The target is a bacterial lipid/polyisoprenoid-binding YceI-like domain-containing protein.

Target sequence: MHTRAIAWAAAFAVVAAVACSKDESHDTRKAPAPAKTEAAKPATSAAAPAAASPLAEVAGTYEIDPTHTQVIFRVKHLGVSYQYGRFNKTSGKLSLDADPAKSSVELTIDAGSVYTADQKRDTHLKSPDFFDVKQFPQITFKSTRVKALGGNKFEVAGDLTLHGTTKPVTLQAELTGSGKDPWGGFRVGFEARTKVKRSDFGMTFMLDGLGDEVDIMATLEAVKK

Starting minibinder sequence: MLTKEEIVEILKKYYKKKGYKFSSLYDDDDDELYVFFFFSDKNTVLVEIFDKNGKFKDFDIII

Folding the sequences together gives this model.
Amino acid sequence: MHTRAIAWAAAFAVVAAVACSKDESHDTRKAPAPAKTEAAKPATSAAAPAAASPLAEVAGTYEIDPTHTQVIFRVKHLGVSYQYGRFNKTSGKLSLDADPAKSSVELTIDAGSVYTADQKRDTHLKSPDFFDVKQFPQITFKSTRVKALGGNKFEVAGDLTLHGTTKPVTLQAELTGSGKDPWGGFRVGFEARTKVKRSDFGMTFMLDGLGDEVDIMATLEAVKK
Amino acid sequence: MLTKEEIVEILKKYYKKKGYKFSSLYDDDDDELYVFFFFSDKNTVLVEIFDKNGKFKDFDIII
Repeated sequence: MHTRAIAWAAAFAVVAAVACSKDESHDTRKAPAPAKTEAAKPATSAAAPAAASPLAEVAGTYEIDPTHTQVIFRVKHLGVSYQYGRFNKTSGKLSLDADPAKSSVELTIDAGSVYTADQKRDTHLKSPDFFDVKQFPQITFKSTRVKALGGNKFEVAGDLTLHGTTKPVTLQAELTGSGKDPWGGFRVGFEARTKVKRSDFGMTFMLDGLGDEVDIMATLEAVKK
Repeated sequence: MLTKEEIVEILKKYYKKKGYKFSSLYDDDDDELYVFFFFSDKNTVLVEIFDKNGKFKDFDIII
């Protein structure tokens, strides 16, 4: 039992009393200082077998079904437990080719759709302390490279844009199923996992009480165009 | 009627002497203003909630 009632009464009285000063200070000092690049020579690939890919039977273009797609994250809270959240609004497309190297995915997430089953926590996550959704309303992933790992498994490298910062990340993905649906369409399902550090994306609030490492799992279903 | 900026400044002054620092705010223009304070010694987040007219609605510790 905390002093919630006492703080409520005190806060009410203070706000009702007076507004005295406005003090808004915003320091925009920052310039990213990228190291320049020396061009590295491209390496040649020795392997070229596209025919072993399970994507051959599902090749085509697909639209993600947002009603059967979930992006879930978890973070360690106080070193004690994992807390889970999800985003309720997503969209995107897949282009699947018999050669996985020609395949691609683009995913867009409405950052304001974050959901943890606690409205006050969800509101805090939308604030400048975390996702800052008024400034950065979208989280996006755009694949840059897809590589078969054998079986139905793939490594998907791409650019994750989160909180206004874009970083390369690698997903471990699996084709979980495909087939005709009862409505005349054809569907594929995928599951993908990765880990990121939220500090790499400038989300540094409460790093000593809320873990830096975030586990991400996406499960999606998409409909062939 | 106090502005959002005036509310925040009053709360900063009040909570500073209790060891809480202003962290952020979220203005849900059609509904509520949320003002977040942080007490780093205990990893504690406090929120004060006001309606769209600046009237106090609620307070909580949400950590």

Every structure, gain, loss and neutral result described here is a computational estimate, not a measurement.

The first design applies E5→N/V45→R to the starting binder, which serves as the reference. E5, in the binder's helix, has no stable target contact, while V45, on its third strand, rests against the target's H124 and F205. The calculation rates the design about level with the reference, and it is not kept. In a shifted pose, R45 keeps both neighbors, hydrogen-bonds to H124 and reaches M206, while binder I62 loses H124. The new contacts bring no net gain, perhaps because they come at the cost of placing a charge beside nonpolar residues.

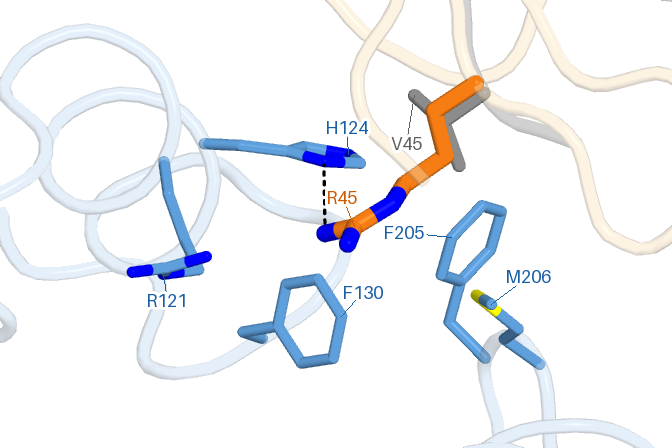
V45→R near target H124, F205 and M206, with the old side chain gray, the new one orange and target residues blue. These views use one predicted model apiece and draw its polar contacts as dashes; the text follows the consensus of the predictions, so the two can differ.

Y26→I replaces a tyrosine on the binder's first strand that lies across the target's T123, K126, S127 and K134. This mutation is disfavored by the calculation. Isoleucine reaches only T123 and S127, and as the pose moves, the backbone hydrogen bond from binder D27 to K134 disappears. The broad ring probably covers the lysines' hydrocarbon stems in a way that a shorter, branched side chain cannot.

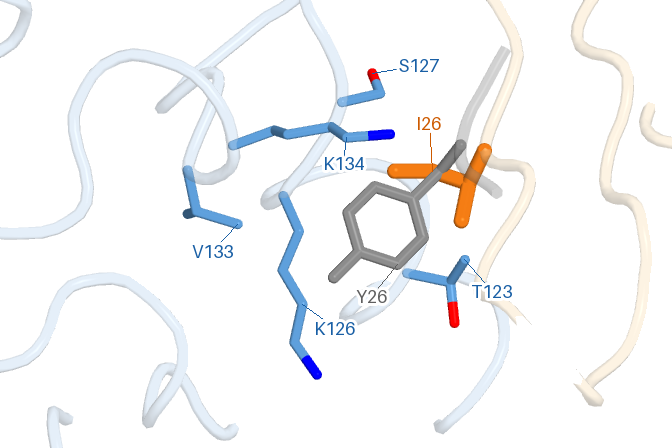
Y26→I with target T123, K126, S127, V133 and K134.

L2→S changes a residue near the binder's N-terminus that has no lasting contact with the target. The calculation is indifferent, so the reference stands. The pose moves, but serine also stays clear of the target, which likely explains the neutral result.

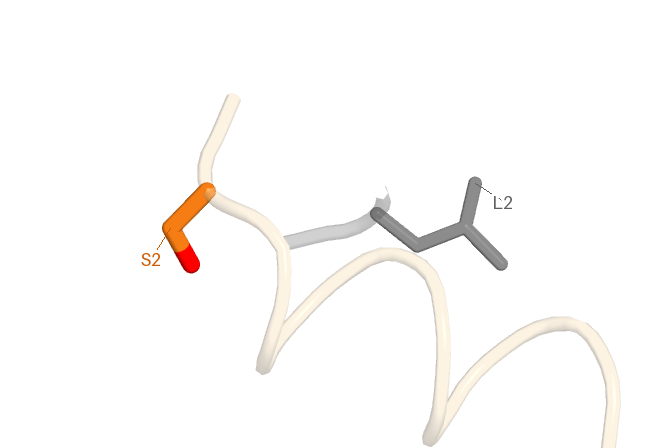
L2→S, with the old binder laid onto the new pose and no target residue near enough to draw.

S24→V alters a first-strand serine that hydrogen-bonds to the target's S127 and D129 and sits against P128. The calculation strongly disfavors it. The variant cannot be placed reliably on the target, so its contacts are unknown. Valine has no hydroxyl and is bulkier, and either difference could upset a close polar fit with this target loop.

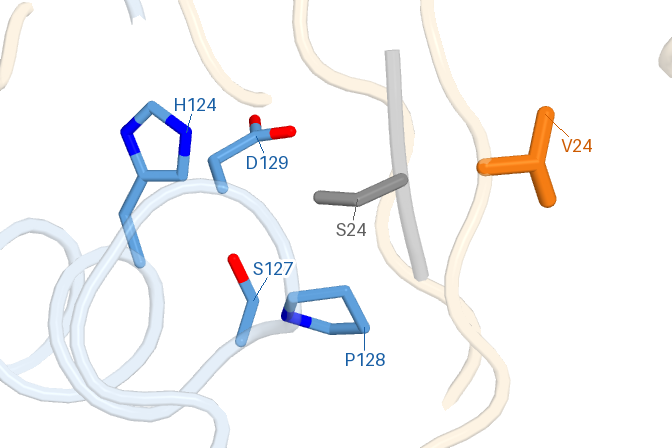
S24→V laid onto the earlier design's pose, with target H124, S127, P128 and D129.

In S23→A/F59→V, the binder's S23 starts with a hydrogen bond to target D129, and F59, on the fourth strand, has no stable contact. The pair is favored by the calculation and becomes the reference. A23 gives up the hydrogen bond and touches the target's F205, V59 stays uninvolved, and the shifted pose brings binder N43 against L78. A methyl group may suit the aromatic neighbor, although the two mutations cannot be credited separately.

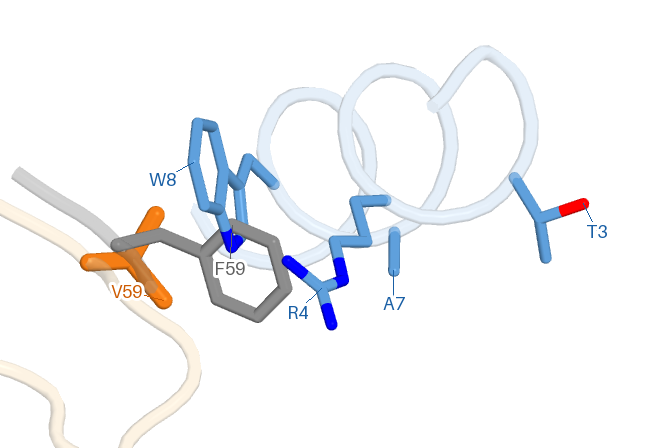
F59→V with target T3, R4, A7 and W8.

A23→N/V59→W revisits both positions, changing the alanine against target F205 and the valine that has no regular partner. This design is heavily disfavored. N23 keeps F205 and restores a hydrogen bond to D129, while W59 only grazes the target's I6, W8 and K120. The pose shifts, separating binder N43 from L78 and G209, and binder I63 from H77. Either larger side chain might cause the displacement, and the recovered hydrogen bond does not make up for it.

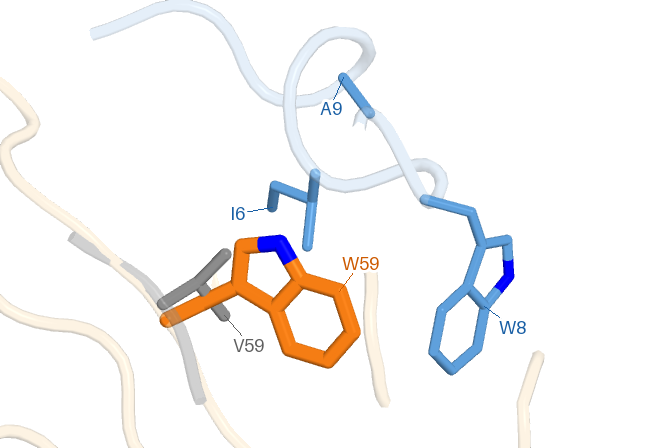
V59→W with target I6, W8 and A9.

L25→H changes a first-strand residue that merely brushes the target's P128. The calculation finds little difference, and the mutation is not retained. Histidine makes the same faint contact in a shifted pose, suggesting that this side chain matters much less than its neighbors in the strand.

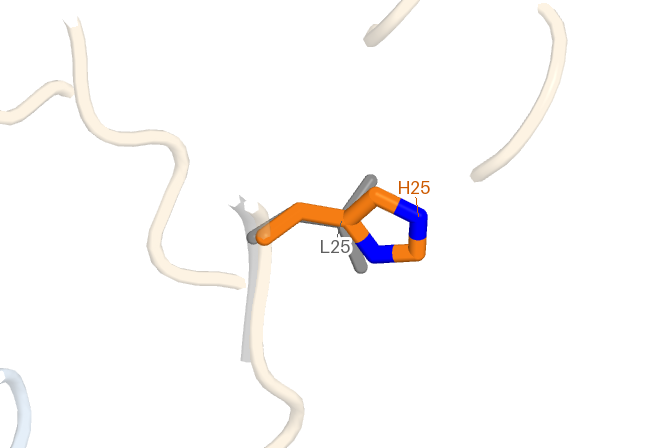
L25→H, with no target residue close enough to be drawn.

With S24→Q, the binder serine that touches target P128 and hydrogen-bonds to S127 and D129 becomes a longer polar residue. The result is strongly disfavored, and no dependable pose emerges. Glutamine can form hydrogen bonds, so polarity alone appears insufficient. The site probably needs its polar group close to the binder's backbone.

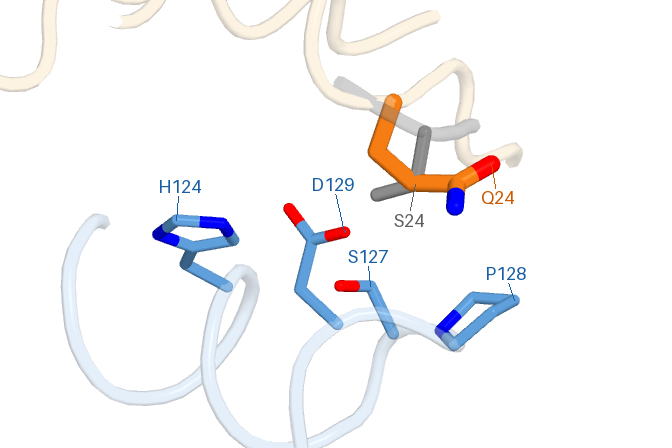
S24→Q with target H124, S127, P128 and D129.

I10→N/Y26→H/F36→L combines a helix mutation with two in the sheet. Binder I10 has no stable target contact, Y26 spans the target's T123, K126, S127, V133 and K134, and F36, on the second strand, covers T123, H124 and S127. The calculation disfavors the combination by a wide margin and gives no trustworthy placement. Shrinking both aromatic residues could remove much of the contact surface, and asparagine could disturb the binder's own core, but their effects are not separated.

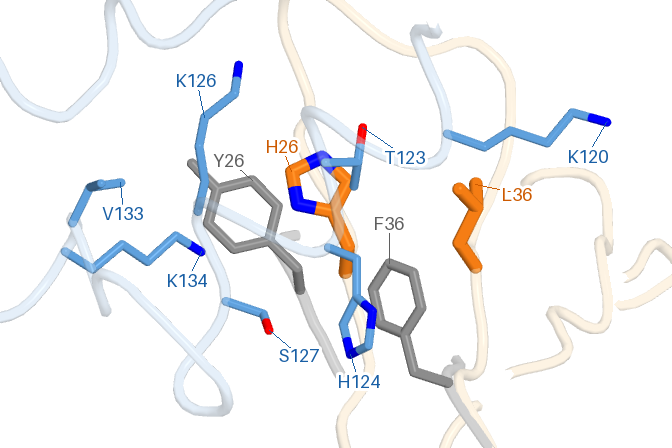
Y26→H and F36→L with target residues including T123, H124, K126, S127 and K134.

The next design is A23→S/F38→H/I63→A. In the reference, A23 touches target F205, the second-strand F38 meets F205 and M206, and the C-terminal I63 lies against H77. The calculation comes out about even, and the reference is unchanged. The pose shifts, with S23 trading F205 for the D129 hydrogen bond, H38 keeping only F205, and A63 just skimming M206. The neutral total could conceal opposing effects.

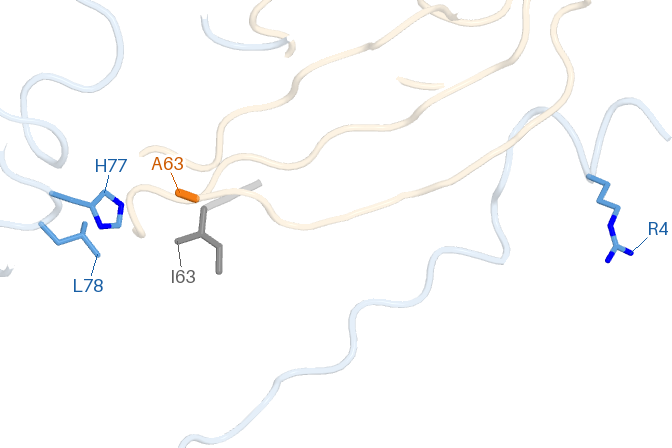
I63→A with target R4, H77 and L78.

V45→L enlarges the binder valine that sits against the target's H124 and F205. It is disfavored by the calculation. Leucine keeps both partners, but the pose changes, and binder N43 and I63 lose G209 and H77, respectively. Size alone is an unlikely cause, since the longer arginine was tolerated alongside E5→N. Leucine's branched end may fit less well than compact valine or flexible arginine.

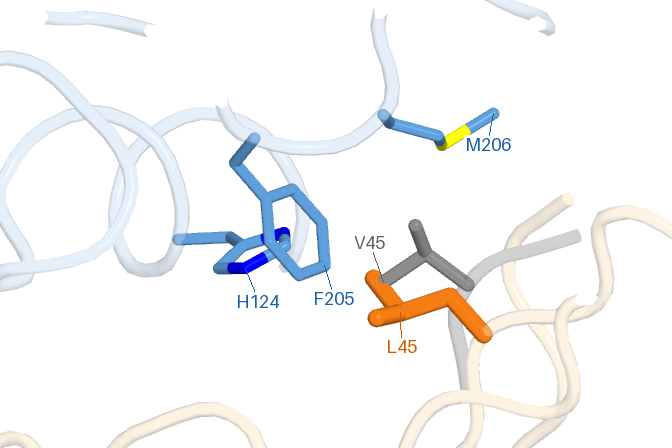
V45→L with target H124, F205 and M206.

I63→A now appears alone, shortening the binder's last residue, which touches target H77. The calculation favors it, and it is carried into a new reference. Alanine leaves H77 and settles against M206, so a small terminal side chain may fit this edge more easily. The same mutation gave no net gain with A23→S/F38→H, which suggests that one or both of those changes cancelled its benefit.

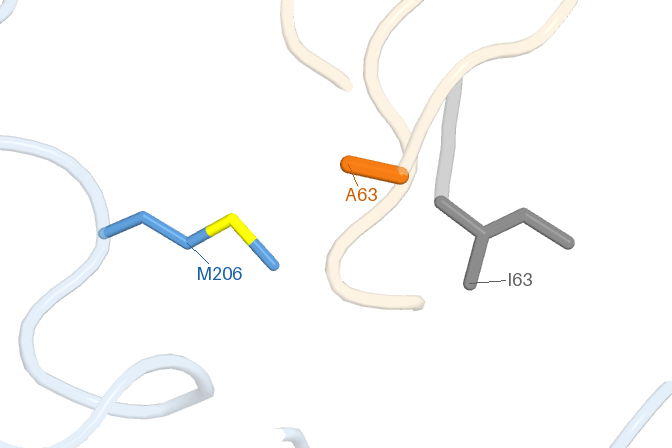
I63→A with target M206, the old binder laid onto the new pose.

L2→Y/V59→K changes two binder residues without stable target contacts. The design is neither favored nor disfavored and is set aside. Neither new side chain finds a partner, although the pose moves and binder Y14 loses the target's A10. Both positions seem to accept quite different chemistry while they stay out of the interface.

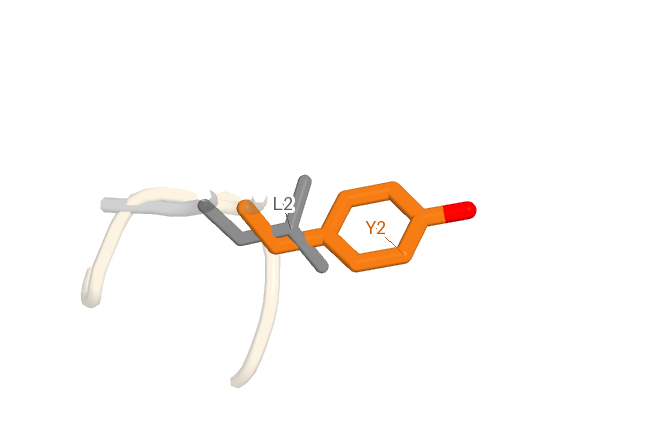
L2→Y, with the old binder laid onto the new pose and no target residue within drawing range.

In Y14→F/F36→G/L46→M, the binder's helical Y14 starts against target A10 and V14, F36 against T123, H124 and S127, and L46 without a regular contact. The calculation strongly disfavors this design. None of the new residues holds a contact. In the altered pose, binder F38 loses F205 and M206, and Y34 loses a hydrogen bond to Q119, although D29 gains a salt bridge to K134. Removing the central F36 ring is a plausible cause, as glycine leaves a gap and tends to destabilize strands, but it is not tested alone.

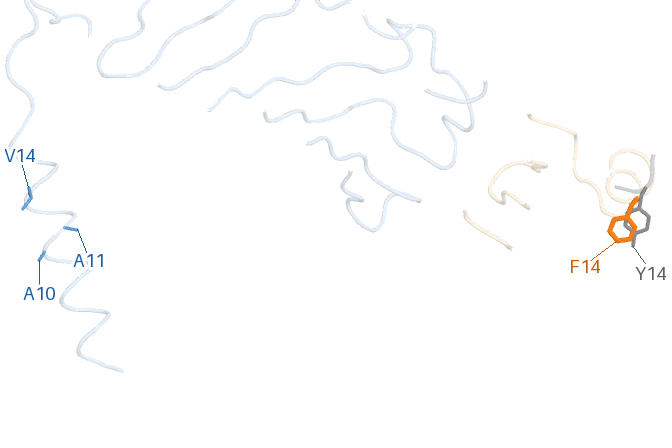
Y14→F with target A10, A11 and V14.

S24→K puts a positive charge in place of the binder serine that engages target S127, P128 and D129. It is sharply disfavored by the calculation, which finds no convincing pose. Lysine could in principle pair with D129, but its length probably prevents the close approach that serine allows. As with valine and glutamine, a larger residue appears not to fit.

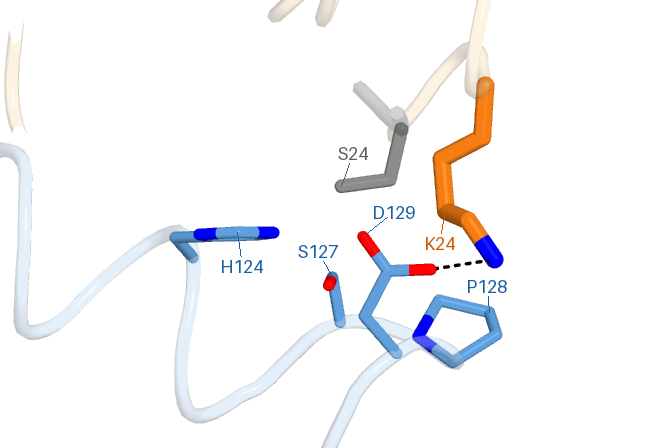
S24→K with target H124, S127, P128 and D129.

D27→T/F38→L/F50→Y makes a mutation in each of the binder's first three strands. D27 has a backbone hydrogen bond to target K134, F38 lies against F205 and M206, and F50 has no stable contact. The calculation favors the set, which becomes the reference. T27 preserves the backbone bond, L38 keeps both nonpolar partners, and Y50 remains out of contact. The pose shifts, loosening binder N43 from M206 and G209. These contacts do not explain the gain. Threonine's preference for strands or a better leucine fit could contribute, but neither is isolated.

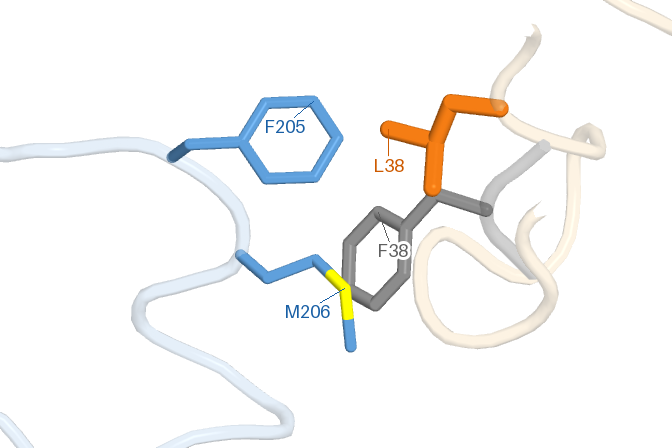
F38→L with target F205 and M206.

Y20→F/S24→Q/F56→W changes the binder's Y20, which has no lasting contact, S24, which engages target S127, P128 and D129, and the loop residue F56, which touches A7. This design is strongly disfavored. In a shifted pose, Q24 touches P128 and hydrogen-bonds to D129 but no longer to S127. W56 loses A7, and F20 gains nothing. Glutamine is the likeliest cause, given its earlier result alone, though the other mutations may add to the loss.

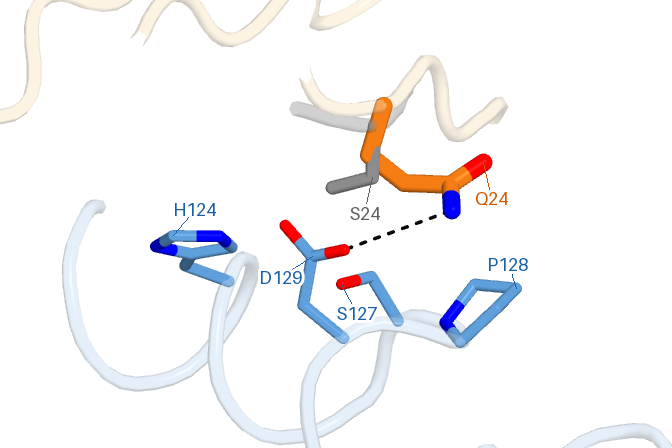
S24→Q with target H124, S127, P128 and D129.

The best design overall carries S23→A/D27→T/F38→L/F50→Y/F59→V/I63→A. The calculation strongly favors it over the starting binder and predicts its interface with confidence.

Final sequence: MLTKEEIVEILKKYYKKKGYKFASLYTDDDDELYVFFLFSDKNTVLVEIYDKNGKFKDVDIIA

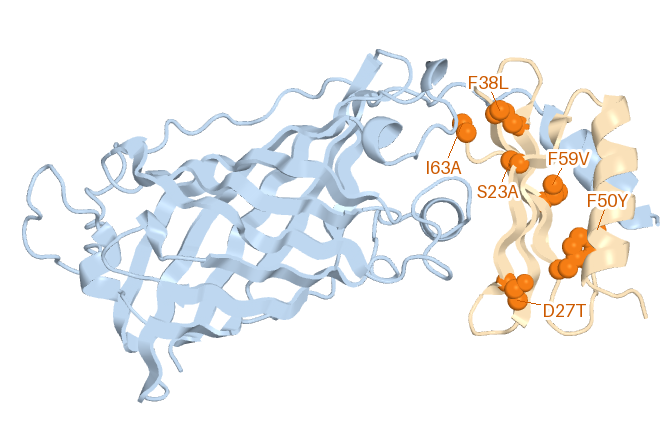
The final complex, with the target pale blue, the binder pale orange and side chains that differ from the start as orange spheres.

The predictions favor a binder whose sheet covers the target's helix and loop from Q119 to K134, along with the nearby F205 and M206. The clearest preference is for serine at binder position 24, small enough to sit against P128 while hydrogen-bonding to S127 and D129. Tyrosine is favored at 26, where it spans T123, K126, S127, V133 and K134, and the backbone of residue 27 bonds to K134. Phenylalanine at 36 also seems worth keeping against T123, H124 and S127, although it was only changed in combinations.

Around the target's F205 and M206, the favored designs use modest nonpolar side chains: alanine at binder positions 23 and 63, leucine or phenylalanine at 38, and valine at 45. In the final model, binder D58 and D60 form salt bridges with target K120, I49 and I62 rest against the same lysine, and Y34 hydrogen-bonds to Q119, but none of these residues was varied.

The predictions argue against valine, glutamine or lysine at binder position 24, isoleucine at 26, leucine at 45, and asparagine at 23 combined with tryptophan at 59. Positions 2 and 25 appear tolerant but offer no gain with the residues tried. An added hydrogen bond or salt bridge does not by itself improve a design, and the calculation generally favors preserving the close fit of the central strands.